# Antibody Fv swaps against a Xenorhabdus integrase SAM-like domain

The binder covered a patch of helices and loops on a phage integrase SAM-like domain-containing protein from Xenorhabdus. The patch ran from the end of one helix, through a connecting stretch and along another helix, and took in a loop near the C-terminus. The sequence used may represent just one domain of the protein.

Target sequence: MLRRAEKISWDELLEEYFRSHMLRPTTKRSYDEVKRGFVNFMGETMLPEEVTHRDVLRWRCYLLGQKKQSVHSWNNKVVHLWAIFNFGIEKRLLPNSQNPFNGVTGKK

Starting antibody Fv: VH: EVKLVESGGGLVQPGGSLTLSCATSGFTFKKHPMYWVRQTPEKRLEWVAYINFDGEEKYYSDAVKGRFTISRDNAKNTLFLQMSRLKSEDTAVYYCARQDGRSKIYWGQGTSVTVSS VL: DVVMTQTPLSLPVSLGDQASISCRSSQSLLDDFGNTYLHWYLQKPGQSPKLLIYKVSNRDSGVPDRFSGSGSGTDFTLKISRVEAEDLGVYFCSQSLDFFVFTFGGGTKLEIK

Here is the predicted structure of the unmutated complex.
Amino acid sequence: MLRRAEKISWDELLEEYFRSHMLRPTTKRSYDEVKRGFVNFMGETMLPEEVTHRDVLRWRCYLLGQKKQSVHSWNNKVVHLWAIFNFGIEKRLLPNSQNPFNGVTGKK
Amino acid sequence: EVKLVESGGGLVQPGGSLTLSCATSGFTFKKHPMYWVRQTPEKRLEWVAYINFDGEEKYYSDAVKGRFTISRDNAKNTLFLQMSRLKSEDTAVYYCARQDGRSKIYWGQGTSVTVSS
Amino acid sequence: DVVMTQTPLSLPVSLGDQASISCRSSQSLLDDFGNTYLHWYLQKPGQSPKLLIYKVSNRDSGVPDRFSGSGSGTDFTLKISRVEAEDLGVYFCSQSLDFFVFTFGGGTKLEIK
């Protein structure tokens, strides 16, 4: 278990997630792609623990508004990142008390 | 080593225009959002503008909105600030900045802009 | 839109004194997840500002333990237990509640009286 002072990176968090879940290679690639897209948006140096709910809402506006992605595509991204953050919080890899991806999906 | 080198500052009359450049090296520029921050003669630090990694999301402080344009050339690893309708209140040292996480900022050395008649 | 108010503007000290600097924000810097995005920077003469303390009380790497931060919500304090010559300069509090914008306090000049 990582100490509070040792900040977990995105790659480390995702590696721990993959170690704890038996995923097909295509599913792992999907997680990697979604994570990469969010990291590009937040900036390469942003740690998972520094993500806020407001950041997630800003990303939604960017993807739906600027990039013209569908609500379905957005909801799919949320499913992936919600799962990663829930795992990180549950395993105490992240210090967050709540998942920043709670309640951000849209209606079809 | 992260390097941010600003240039293009100078003395300008009110109502004039100026374009600042920031040459970057030592990191993958296209993966990072970038900022302009200025320090007034009174030593106050003021955020000026933000641009995301692909240049499609931009934000400006109220003091410069409508007058300044932030842009980037990811092929040349260069950040820009186009300033127009300059006022005396825009006199400052302008820093190119890159964030490291949510709390830490890498600052350039700054380029001086003086708006005076 | 977050206004940061810093006091005092000038803080003359003798070497070895304790120093205390206050920062107040116009709104809470606490997010929904328990993080408070209040930071302290030191700008030495001729240099760019450097991070001292992030998220209220966490010292950046290499920052001596004579620096400590405290506070919550809208009221924050930086303390220096024993001022050394290398500590002189201008201190800024800052907030990063919204990722794309930083706002700063007006600065406190720590100087020898």

HC and LC mark the binder's heavy and light chains, each numbered sequentially from its first residue. Every mutant was made from the best design so far, called the baseline, and compared with it. All structures and binding effects were computed rather than measured, and they may be mistaken.

## 1. LC F33N

Carrying LC F33N, the binder was predicted to bind better than the starting design. In CDR-L1, the phenylalanine had rested against target T52, Q98, N99 and P100. Asparagine gave up those contacts and hydrogen bonded to the backbone of target V51, while HC E57 lost its nonpolar contact with target R58.

This largely polar site probably suited an amide, which can pair with exposed backbone, better than a ring. The mutant became the baseline.

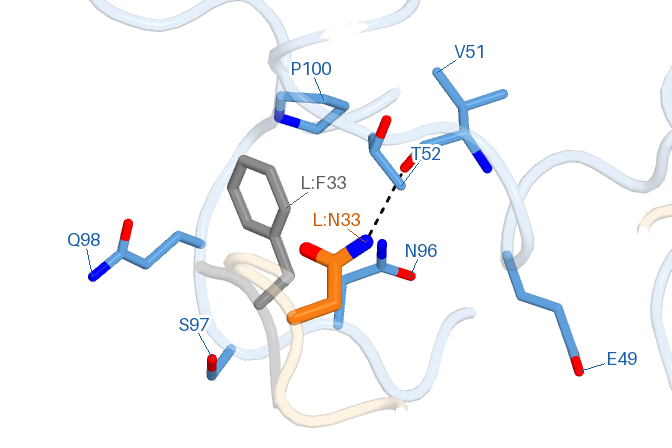
LC F33N is shown with the old side chain in gray, the new one in orange, and target residues including V51, T52, Q98 and P100 in blue. The close-ups each come from a single predicted structure, whose polar contacts are dashed; the text counts only contacts that most of the models share.

## 2. LC F100T

The LC F100T variant's predicted affinity for the target increased. At this CDR-L3 position, both phenylalanine and threonine lay against target R58. Elsewhere, HC E57 regained its nonpolar contact with R58 and HC D54 settled against target Y62, although LC D98 lost its salt bridge to target R54.

The smaller side chain may have let neighbouring loops sit more closely, but the contacts did not settle the cause. The baseline now carried LC F33N+F100T.

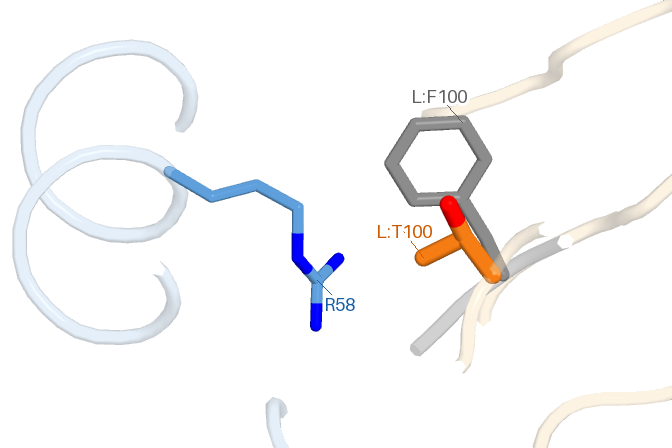
LC F100T is shown beside target R58.

## 3. HC E57V

The predicted effect of HC E57V was weaker binding. The CDR-H2 glutamate had lain along target F41 and R58 and formed a salt bridge with the arginine. Valine touched only target Y62. LC D98 picked up a salt bridge to R58, while LC T100 lost contact with it.

A short, uncharged side chain apparently could not replace the reach and charge of glutamate. The swap was dropped.

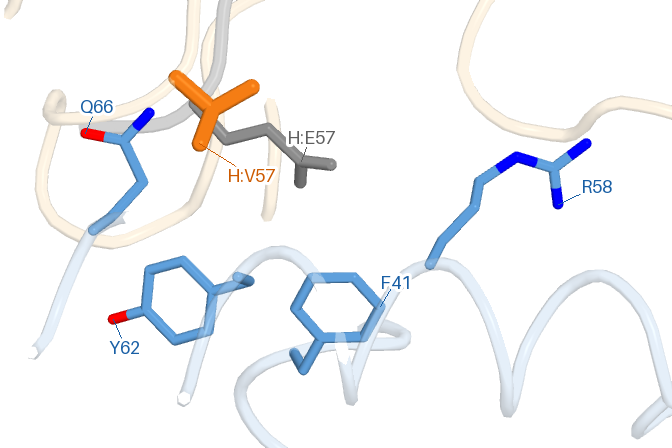
HC E57V is shown with target F41, R58, Y62 and Q66.

## 4. HC P33N

With HC P33N, the binder was expected to bind about as well as before. The CDR-H1 proline had sat against target G43, whereas asparagine hydrogen bonded to the backbone of target F41. HC D100 gained a hydrogen bond to target T45, but the backbone-to-backbone bond between HC K31 and target E44 disappeared.

These gains and losses may have cancelled out. The baseline kept its proline.

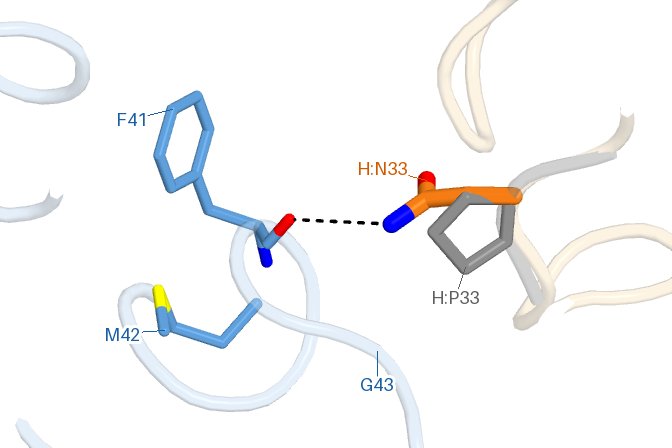
HC P33N is shown next to target F41, M42 and G43.

## 5. HC D54G

Set against the baseline, HC D54G was inferior in modelled binding. The CDR-H2 aspartate had touched and hydrogen bonded to target Y62 and formed a salt bridge with target K67. Glycine made no lasting contact with the target.

HC E56 took up a hydrogen bond to Y62, but this seemingly did not make up for losing a carboxylate that served both the tyrosine and the lysine. The aspartate stayed.

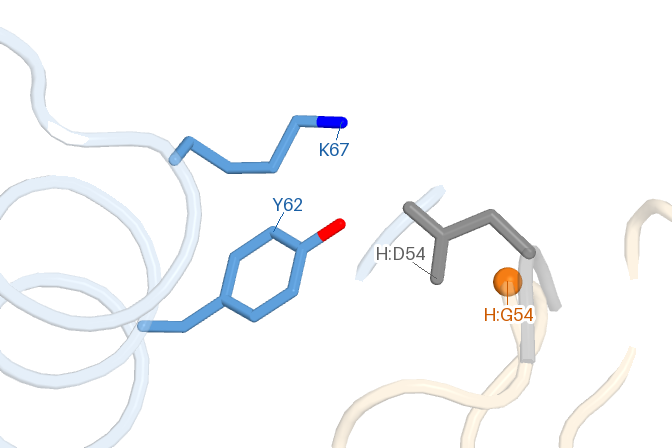
HC D54G is shown with target Y62 and K67.

## 6. HC G101K

In silico, HC G101K lowered the predicted affinity sharply. The backbone of this CDR-H3 residue hydrogen bonded to target T45 both before and after the swap. The lysine side chain found no partner, though HC D100 gained a hydrogen bond and nonpolar contact with T45.

The contacts did not explain so large a drop. Glycine can adopt backbone angles and fit spaces that other residues cannot, and the loop may have depended on that. The mutant was set aside.

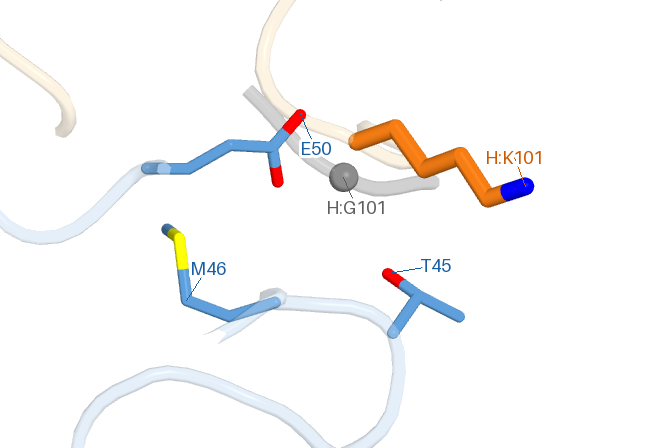
HC G101K is shown near target T45, M46 and E50.

## 7. LC N33Y

Carrying LC N33Y, the binder was predicted to be severely impaired relative to the baseline. Tyrosine leaned on target N96 and P100, and the asparagine's hydrogen bond to the target V51 backbone was gone. HC K31 gained a salt bridge to target E44 and HC D100 touched target T45, while HC D54 lost its nonpolar contact with target Y62.

Like the original phenylalanine, tyrosine fared worse than asparagine, suggesting that a bulky ring fitted this site poorly even with a hydroxyl attached. Asparagine was retained.

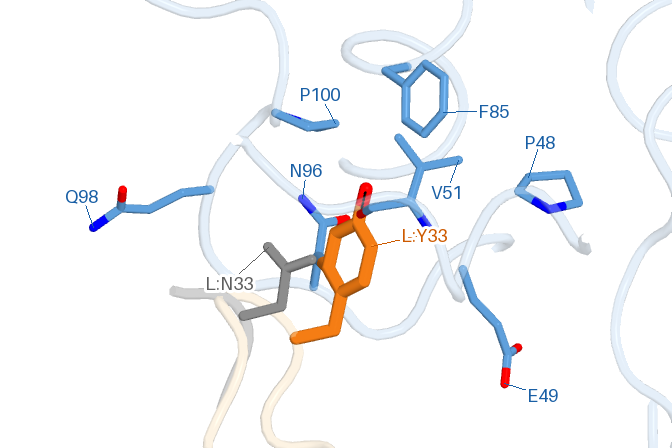
LC N33Y is shown among target residues including V51, N96, Q98 and P100.

## 8. HC Y59K

The HC Y59K variant's computed affinity was roughly maintained. The CDR-H2 tyrosine had only grazed target R58, and lysine placed a second positive charge near that arginine. LC N33 gained a hydrogen bond to the backbone of target E50.

Any repulsion was apparently mild or offset, as might happen at the edge of an interface. The baseline was unchanged.

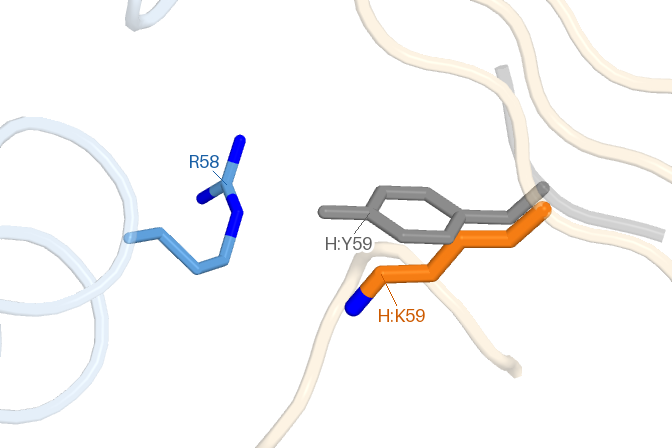
HC Y59K is shown beside target R58.

## 9. LC N33Q

LC N33Q was predicted to make binding neither stronger nor weaker. In place of the bond to the target V51 backbone, the longer glutamine touched and hydrogen bonded to target N96 and bonded to the backbone of target S97 and Q98. HC Q99 gained a hydrogen bond to target T45 and LC D32 met target H53, while HC D54 lost its nonpolar contact with target Y62.

Both amides had now done better than either ring, so polar character probably mattered more than the particular partner. Asparagine remained in the baseline.

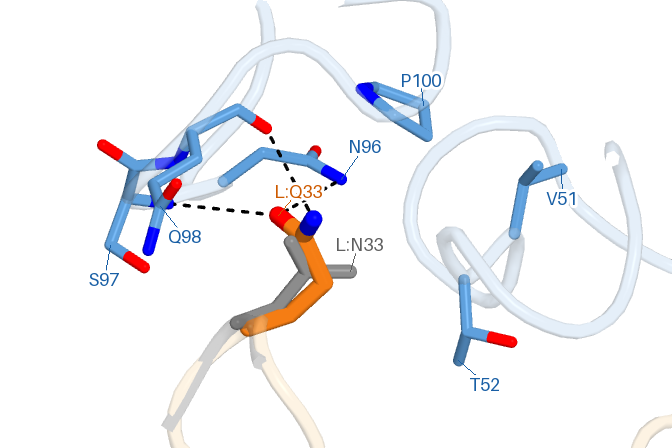
LC N33Q is shown with target residues including V51, N96, S97 and Q98.

## 10. HC D54I

With HC D54I, the binder was expected to bind far less tightly. Isoleucine still rested against target Y62 but could supply neither the hydrogen bond to it nor the salt bridge to target K67.

Together with the glycine mutant, this pointed to the aspartate's polar interactions as the valuable part. Isoleucine may have cost more because it also put branched, nonpolar bulk near the lysine's charge. The swap was not kept.

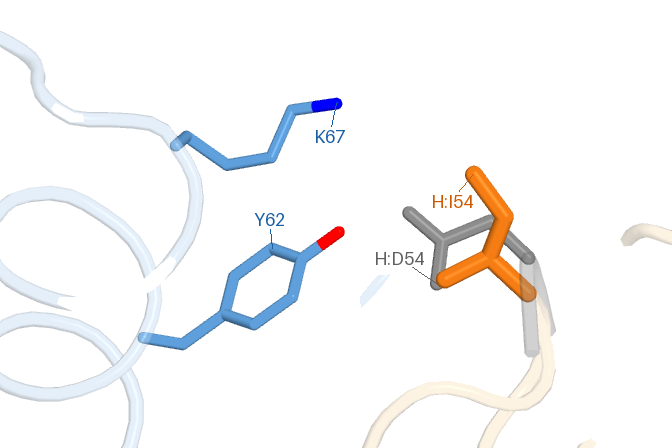
HC D54I is shown with target Y62 and K67.

## 11. LC F99Y

Compared with the baseline, LC F99Y was essentially indistinguishable in predicted binding. The CDR-L3 phenylalanine had lain against target M42, M46 and R58. Tyrosine kept both methionines, lost R58 and added a hydrogen bond to the M42 backbone. HC D100 also gained a hydrogen bond and nonpolar contact with target T45.

A new hydrogen bond often yields little, because its partners must first shed water. Phenylalanine stayed in place.

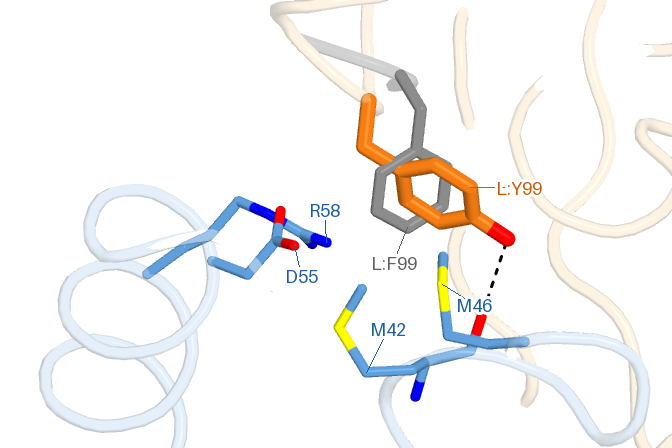
LC F99Y is shown among target M42, M46, D55 and R58.

## 12. HC F53K

In silico, HC F53K reduced the expected affinity. The CDR-H2 phenylalanine had covered target N40 and F41, but lysine reached only N40. HC D54 lost its hold on target Y62, and HC K31 lost its backbone bond to target E44. Meanwhile, HC E56 hydrogen bonded to target Y62 and Q66, and HC E57 touched Y62.

The ring's contact with F41 probably helped seat the loop, a role that a flexible, charged side chain filled poorly. The baseline stood.

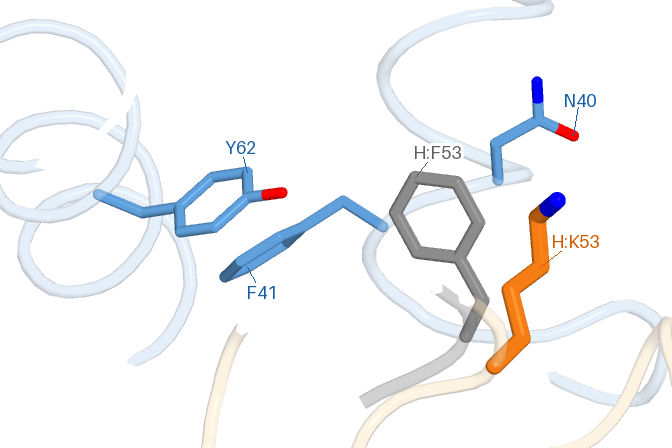
HC F53K is shown with target N40, F41 and Y62.

## 13. LC D32G

Carrying LC D32G, the binder was about unchanged in modelled binding. The CDR-L1 aspartate had only brushed target H53, S97 and Q98. Glycine hydrogen bonded to S97 through its backbone.

The aspartate seemed to contribute little, and the new bonding brought no clear benefit. The swap was not carried forward.

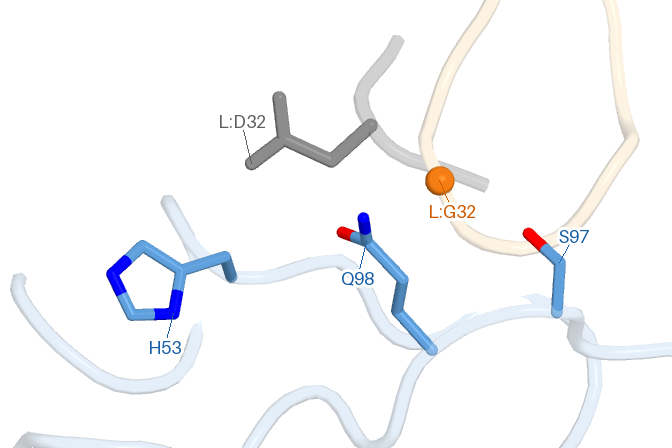
LC D32G is shown near target H53, S97 and Q98.

## 14. LC F99L

The LC F99L variant's predicted affinity held about steady. Leucine kept the phenylalanine's contacts with target M42 and M46 and lost the one with target R58.

Phenylalanine, tyrosine and leucine all covered the methionines and fared alike, which suggested that the site needed hydrophobic bulk but not necessarily a ring. The baseline again kept phenylalanine.

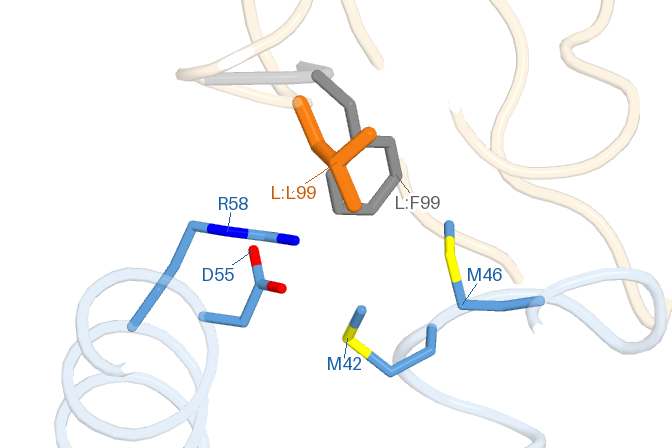
LC F99L is shown among target M42, M46, D55 and R58.

## 15. HC G101M

The predicted effect of HC G101M was much weaker binding. Methionine preserved the backbone hydrogen bond to target T45 and added contacts with target T45 and L47. HC D100 also engaged T45, while HC R102 lost its nonpolar contact with target E50.

A charged and a nonpolar side chain had both done badly here despite added contacts. That suggested a need for glycine's small size or backbone freedom, so glycine was kept.

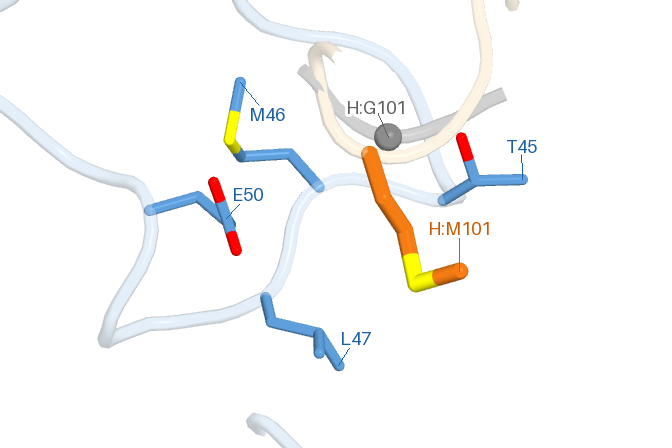
HC G101M is shown with target T45, M46, L47 and E50.

## Final design

The best design carried LC F33N+F100T. It was predicted to bind far better than the starting Fv, and its interface was modelled with confidence.

Final Fv: VH: EVKLVESGGGLVQPGGSLTLSCATSGFTFKKHPMYWVRQTPEKRLEWVAYINFDGEEKYYSDAVKGRFTISRDNAKNTLFLQMSRLKSEDTAVYYCARQDGRSKIYWGQGTSVTVSS VL: DVVMTQTPLSLPVSLGDQASISCRSSQSLLDDNGNTYLHWYLQKPGQSPKLLIYKVSNRDSGVPDRFSGSGSGTDFTLKISRVEAEDLGVYFCSQSLDFTVFTFGGGTKLEIK

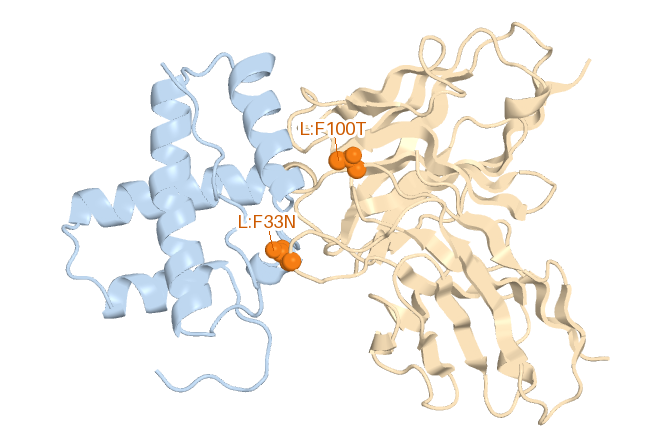
The whole final complex is shown with the target in pale blue, the binder in pale orange, and the side chains that differ from the start as orange spheres.

## What this target wants from a binder

On the heavy chain, the predictions favored acidic side chains facing the target's basic helix: HC D54 for target Y62 and K67, and HC E57 for target R58. They also favored the HC F53 ring against target F41, and glycine at HC 101 beside target T45. HC R102 paired with target E50 and D55, and HC E56 with target K67, but neither was swapped, so their worth remained untested.

On the light chain, they favored an amide at LC 33 and threonine over phenylalanine at LC 100. At LC 99, each hydrophobic side chain tried served about equally well against target M42 and M46. HC 33, HC 59 and LC 32 each tolerated the one swap tried.

The predictions argued against aromatic rings at LC 33, long side chains at HC 101, lysine at HC 53, and loss of the acid at HC 54 or HC 57. Extra contacts alone were a poor guide to predicted binding.